The target is a ferritin-like domain-containing protein from Anaerococcus: MNKEQLIQALQAIVSGLSNQAEMHMFQGKIFEDQEFTKLAEKYTDHAAEEREFQRRFIQRIFDLGGEVSLEAREPISLYKDPIDFIKADYEISKEGLTGIKDLTSSAISDHTTYDLLKEYYADEEDDMLWSESQLELAEKIGKENWLYAQL

The starting design is a 70-residue minibinder: QGMSFLAKFFLKLYLKVKQDIKEAKKDGDGSEEDEEEQKAFAKAAKSMLKAALRQQELNKANEERRRRRR

Structure prediction before any mutation:
């Protein structure tokens, strides 16, 4: 992989993190307004972590001699129902992890980028596994009981 | 409806990498290691394209669901 191709891929991750961080911050506030305090904190923390990774990827682009861009984006879909959101977020995480895994493998000759991508992969995998566990729990105890647990 | 910005970006990236692989083969100038790295990058670009397309699909499905609730 040449340096220019790597910079382009990192820029795409930066742009994707803008979408994810904004979506999670807005969803956190929606859940807070609904009095689901635990969900609100979880997704607000997700958004903060995504912004921190975004700053690290931006710095990596600069260290590689690249430039960043801030692009217009498509409208972000928001959800009223917590389970509907977690299902959608889980599906996005599963597809996203495949992309991060494959990019990490292709970047192995750049040790610093490789390490950063591995950290990002681990964080995203934890998020996906958390989403999976919540969907399973909601199915086992019922949605109403699961919602009470999120106050 | 057209592709999202991210999907267009990854499609363009994927096509560029495939063309670079093809041109390296014509010249006979690629090493085995270079070819494997370029193939891995093409796979990564394709996987990221699939993720972007999946997100767009889920957004459209949610928009339709929200419309029908009202």
């Amino acid at each position: 992989m040449n340096k220019e191709q790597l910079i382009q891929a990192l820029q795409a991750i930066v742009s994707g993190l803008s979408n994810q961080a904004e979506m999670h911050m807005f969803q956190g506030k929606i859940f807070e307004d609904q009095e689901f305090t635990k969900l609100a904190e979880k997704y607000t923390d997700h958004a903060a972590e995504e912004r921190e990774f975004q700053r690290r990827f931006i710095q990596r682009i600069f260290d590689l001699g690249g430039e960043v861009s801030l692009e217009a984006r498509e409208p972000i879909s928001l959800y009223k129902d917590p389970i509907d959101f977690i299902k959608a977020d889980y599906e996005i995480s599963k597809e996203g992890l495949t992309g991060i895994k494959d990019l990490t493998s292709s970047a192995i000759s750049d040790h610093t980028t490789y390490d950063l991508l591995k950290e990002y992969y681990a964080d995203e995998e934890d998020d996906m596994l958390w989403s999976e566990s919540q969907l399973e729990l909601a199915e086992k105890i019922g949605k109403e009981n699961w919602l009470y647990a999120q106050l | 409806q057209g592709m999202s910005f991210l999907a267009k970006f990854f499609l363009k990236l994927y096509l560029k990498v495939k063309q670079d692989i093809k041109e390296a083969k014509k010249d006979g100038d690629g090493s085995e290691e270079d070819e494997e790295e370029q193939k891995a990058f093409a796979k990564a670009a394709k996987s990221m394209l699939k993720a972007a397309l999946r997100q767009q699909e889920l957004n459209k499905a949610n928009e339709e669901r929200r419309r029908r609730r009202r």

The site is mostly helical, taking in target residues from Gln5 to Met23 and from Asp84 to Ser106. Loops add the N-terminus, Ser109 and part of the stretch from Glu71 to Tyr79. The binder has two helices and, at the outset, no reliable placement on the target. All structures and binding effects here, however plausible, are computed rather than measured.

## Variant 1: L58F

Predicted engagement of the target wanes with L58F, in binder helix 2. Neither version can be placed reliably, so contacts cannot explain why the aromatic ring does worse. The starting sequence remains the working design.

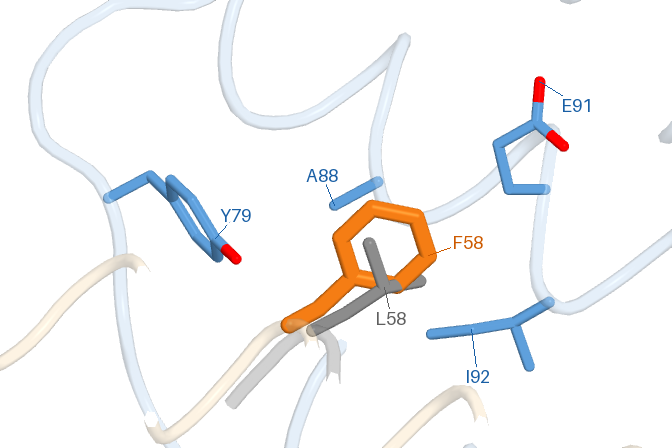
L58F is shown with the old side chain gray, the new one orange, and target Tyr79, Ala88, Glu91 and Ile92 blue. Only one of the repeated predictions is pictured each time, with dashes for its possible hydrogen bonds; the description keeps to bonds found in a majority of the models.

## Variant 2: N59Q

N59Q, in helix 2, is predicted to favor binding. The binder now takes a defined position, with Gln59 resting against target Ile76 and Ser77 and hydrogen bonding to the Ser77 backbone. An extra methylene may give the amide the reach it needs for this loop. The substitution is kept.

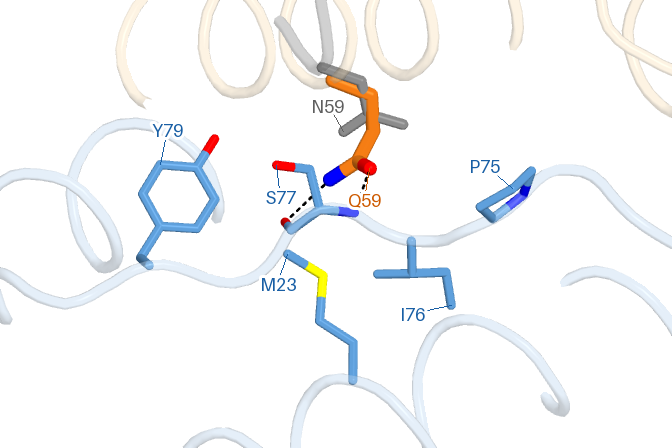
N59Q is shown with target Pro75, Ile76, Ser77 and Tyr79.

## Variant 3: A51D

The A51D variant's modelled affinity is far lower than that of the working design. Ala51, in helix 2, lies against target Glu95, whereas with aspartate the binder has no dependable placement. A larger, negative side chain probably both crowds and repels the glutamate. Ala51 stays.

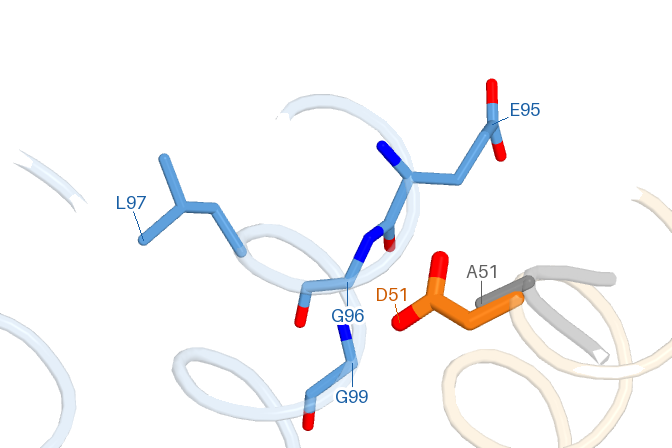
A51D is laid onto the earlier design's pose, with target Glu95, Gly96 and Gly99.

## Variant 4: F41R

Computed engagement falls sharply with F41R. Phe41, in helix 2, touches target Met1, Gln5, Ala9, Leu103 and Ser106, but arginine leaves the complex undefined. This largely nonpolar patch likely offers little compensation for burying a charge. Phe41 is retained.

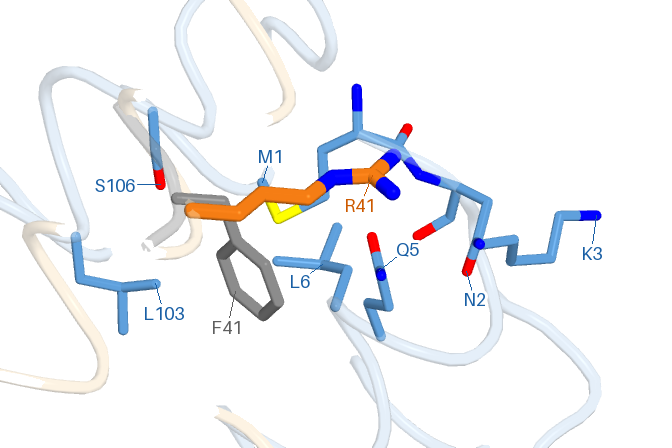
F41R is overlaid on the earlier design's pose, with target Met1, Gln5, Leu103 and Ser106.

## Variant 5: R66D

R66D, late in helix 2, has a roughly neutral influence on predicted binding. Arg66 hydrogen bonds to the backbone of target Leu78, while aspartate only grazes Ser77 and Leu78. That bond therefore seems to contribute little. The working design keeps Arg66.

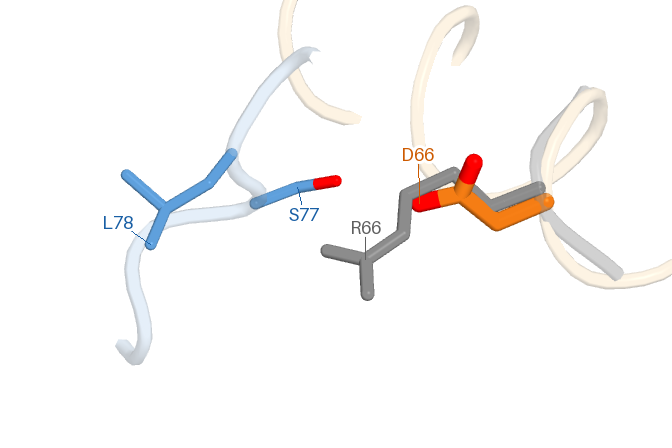
R66D is shown with target Ser77 and Leu78.

## Variant 6: F41W

The F41W variant's affinity is expected to be lower than the working design's. Tryptophan keeps the contacts with target Met1, Gln5, Ala9 and Leu103, but both it and binder Ala40 lose target Ser106. In helix 1, binder Leu6 moves from target Ala12 to Ser15 and Gly16, and binder Phe9 picks up target Gln11. The bulkier ring may be nudging the binder out of its preferred seat. It is not adopted.

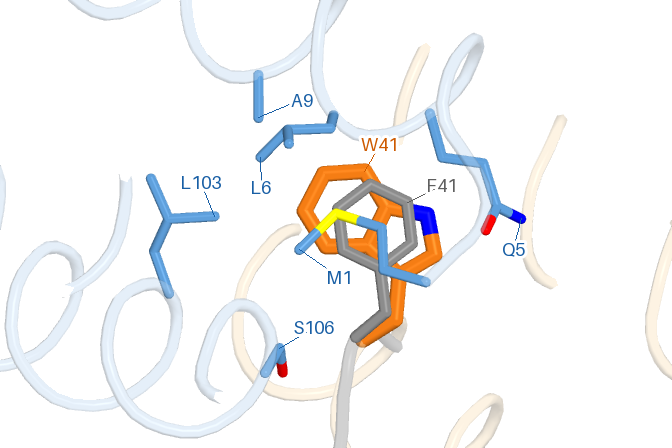
F41W is shown with target Met1, Gln5, Ala9, Leu103 and Ser106.

## Variant 7: D20E

Modelled engagement persists essentially unchanged with D20E, in helix 1. Asp20 only brushes target Gln5, and the longer glutamate forms a hydrogen bond with it. Such a bond may gain little over bonds to water. Asp20 stays.

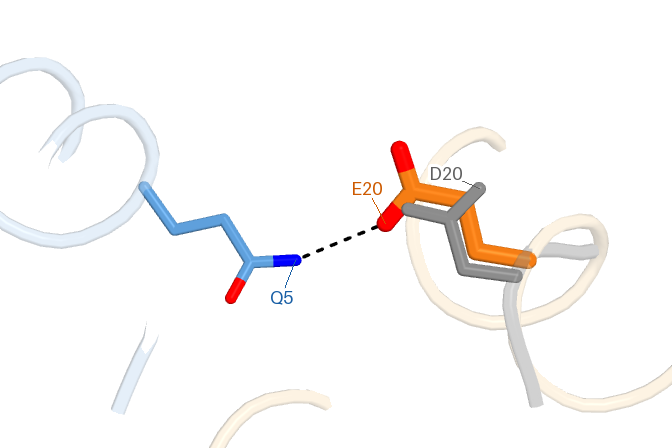
D20E is shown with target Gln5.

## Variant 8: K43R

K43R, in helix 2, is predicted to disfavor binding. Lys43 lies along target Asp102 and forms a salt bridge with it, while the arginine variant cannot be placed with confidence. Since the charge is conserved, the shape of the side chain may matter too. Lys43 is retained.

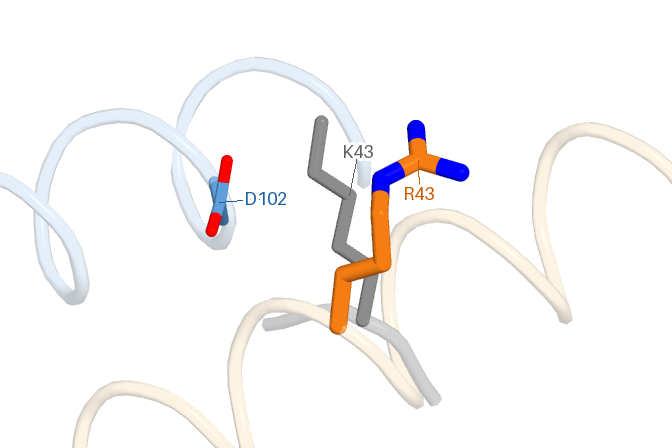
K43R is shown with target Asp102.

## Variant 9: K16E

Compared with the working design, the K16E variant has higher predicted affinity. Lys16, in helix 1, makes no lasting contact, and glutamate only skims target Gln5 and Gln8. Nearby, however, binder Leu13 gains packing against target Gln5 and Ala9, and binder Asp20 gains a hydrogen bond to Gln5. The benefit may thus be indirect, through a closer seating of helix 1. K16E joins N59Q in the working design.

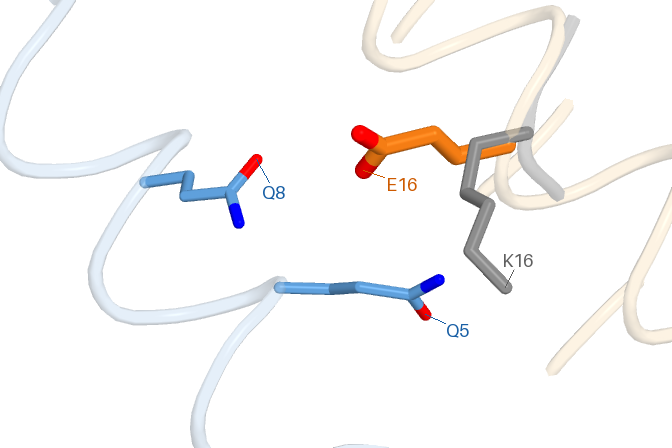
K16E is shown with target Gln5 and Gln8.

## Variant 10: E37L

Predicted engagement drops steeply with E37L, in helix 2. Glu37 hydrogen bonds to target Ser109 and to the backbone of target Met1. The leucine side chain can do neither, and the binder's position becomes uncertain. This end of the site appears to need a polar partner, and Glu37 stays.

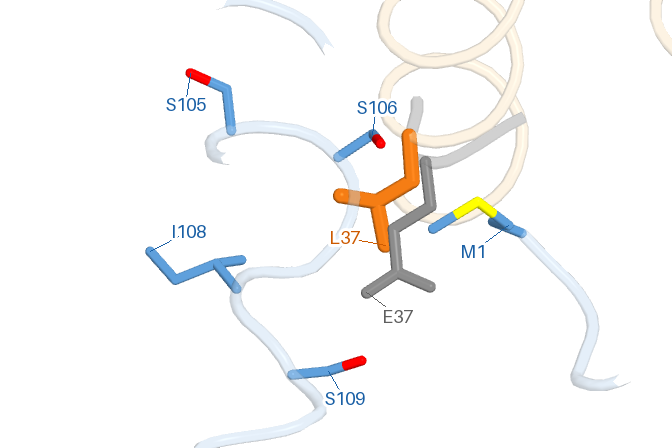
E37L is shown with target Met1, Ser106 and Ser109.

## Variant 11: F10W

F10W, in helix 1, strongly favors modelled binding. Phe10 contacts target Ala12, while tryptophan covers both Ala9 and Ala12. These small side chains plausibly leave a shallow nonpolar surface that suits a broad indole ring. The gain comes even though binder Leu13 loses target Gln5, and binder Phe41 loses target Leu6 and Ser106. F10W is carried forward.

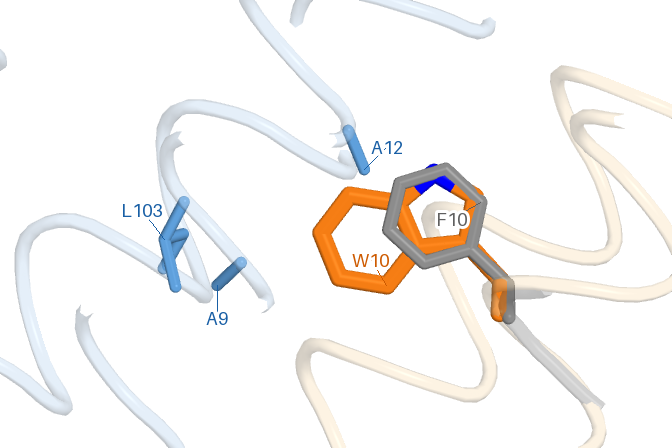
F10W is shown with target Ala9, Ala12 and Leu103.

## Variant 12: K43P

The K43P variant's computed affinity is far below the working design's. Proline removes the lysine that lies against target Asp102 and pairs with its charge, and no trustworthy binding arrangement remains. Lacking a backbone amide hydrogen, proline probably also disrupts helix 2. Lys43 stays.

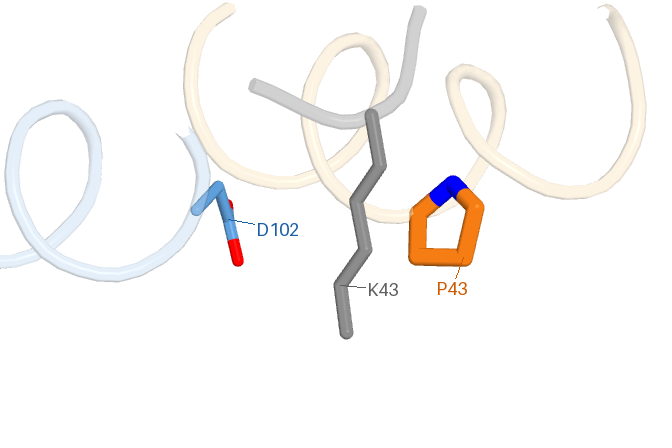
K43P is shown with target Asp102.

## Variant 13: A44V

Predicted engagement holds about steady with A44V, in helix 2. Either side chain sits against target Asp102 and Leu103. Elsewhere, binder Gln38, Met48 and Arg65 gain contacts with target Gln5, Leu103 and Asp84, respectively, while binder Asp20, Glu37 and Ala40 lose theirs with target Gln5, Met1 and Ser106. These changes may cancel out. The working design keeps Ala44.

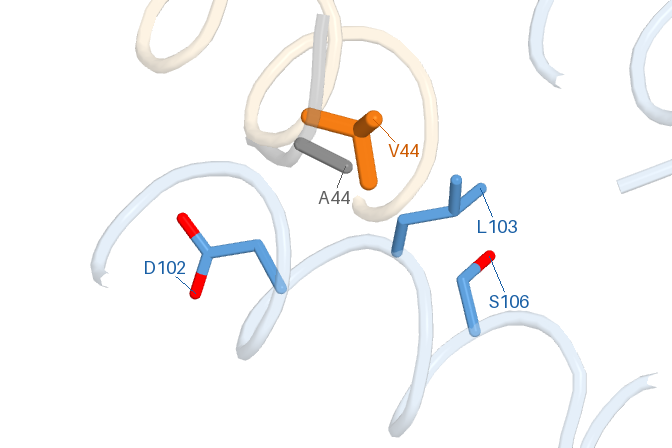
A44V is shown with target Asp102, Leu103 and Ser106.

## Variant 14: A51Q

A51Q is expected to disfavor binding. Glutamine keeps alanine's contact with target Glu95, reaches Gly96 and hydrogen bonds to the Ile92 backbone. Binder Lys50 also meets Glu95. However, binder Arg54 loses its salt bridge to target Glu91, and binder Glu37 its bond to target Met1. Taken with A51D, this suggests that a small residue here lets the rest of the helix fit. Ala51 is retained.

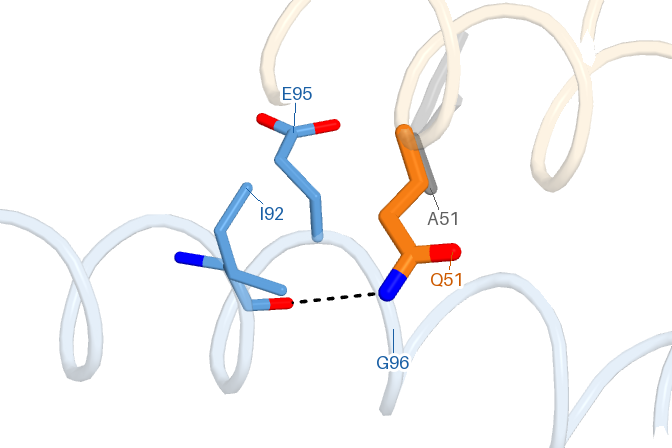
A51Q is shown with target Ile92, Glu95 and Gly96.

## Variant 15: F41L

The F41L variant's modelled affinity is about the same as the working design's. Phe41 contacts target Met1, Gln5, Ala9 and Leu103, whereas leucine contacts Gln5 and Ser106. Binder Leu13 regains target Gln5. Binder Asp34 takes over the bond to the target Met1 backbone from Glu37, which now bonds to the backbone of target Ser109. The substitutions at position 41 together suggest a preference for a nonpolar side chain smaller than tryptophan. Phe41 stays.

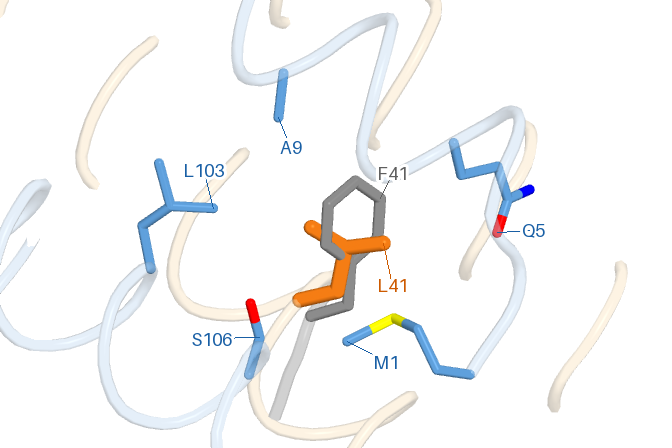
F41L is shown with target Met1, Gln5, Ala9, Leu103 and Ser106.

## Variant 16: R54P

Computed engagement weakens greatly with R54P, in helix 2. Arg54 forms a salt bridge with target Glu91 and leans on Glu95, while proline has no persistent partner. Binder Glu37, Leu58 and Gln59 also lose contacts with target Met1, Ile92 and Ile76, respectively, although binder Ser4 gains target Glu74. Such widespread losses suggest a distorted helix as well as a missing charge. The substitution is not kept.

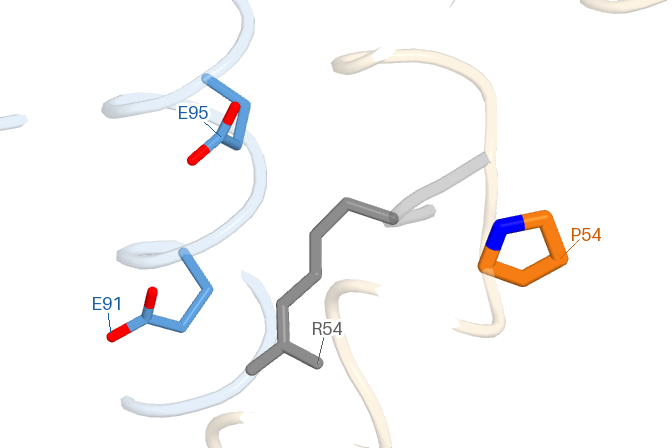
R54P is shown with target Glu91 and Glu95.

## What the target wants

The best design carries F10W, K16E and N59Q, and is predicted to bind far better than the start, with a confidently modelled interface: QGMSFLAKFWLKLYLEVKQDIKEAKKDGDGSEEDEEEQKAFAKAAKSMLKAALRQQELQKANEERRRRRR

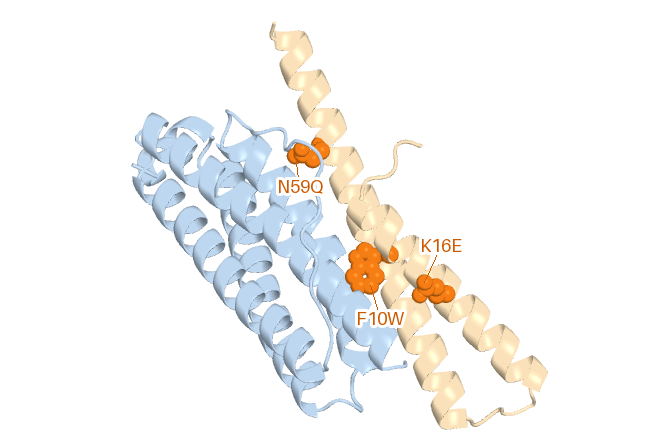
The whole final complex is shown with the target pale blue, the binder pale orange, and the side chains changed by F10W, K16E and N59Q as orange spheres.

On binder helix 1, the predictions favor a nonpolar face of Leu6, Phe9, Trp10 and Leu13, especially the broad ring at position 10 over target Ala9 and Ala12. Glutamate is preferred to lysine at position 16, perhaps indirectly.

On helix 2, they favor a hydrogen-bonding glutamate at position 37, phenylalanine or leucine at 41, and a small residue at 51. Binder Lys43 and Arg54 complement target Asp102 and Glu91, and binder Gln59 reaches the target loop at Ser77. There is some latitude for glutamate at binder position 20, valine at 44 and aspartate at 66.

The predictions argue against leucine at binder position 37, arginine or tryptophan at 41, arginine at 43, larger polar residues at 51, and proline within the contacting stretch of helix 2. Phenylalanine at 58 is also disfavored, though it is tried only in the starting design. Overall, they favor side chains that suit their own patch of the target while leaving both helices well seated.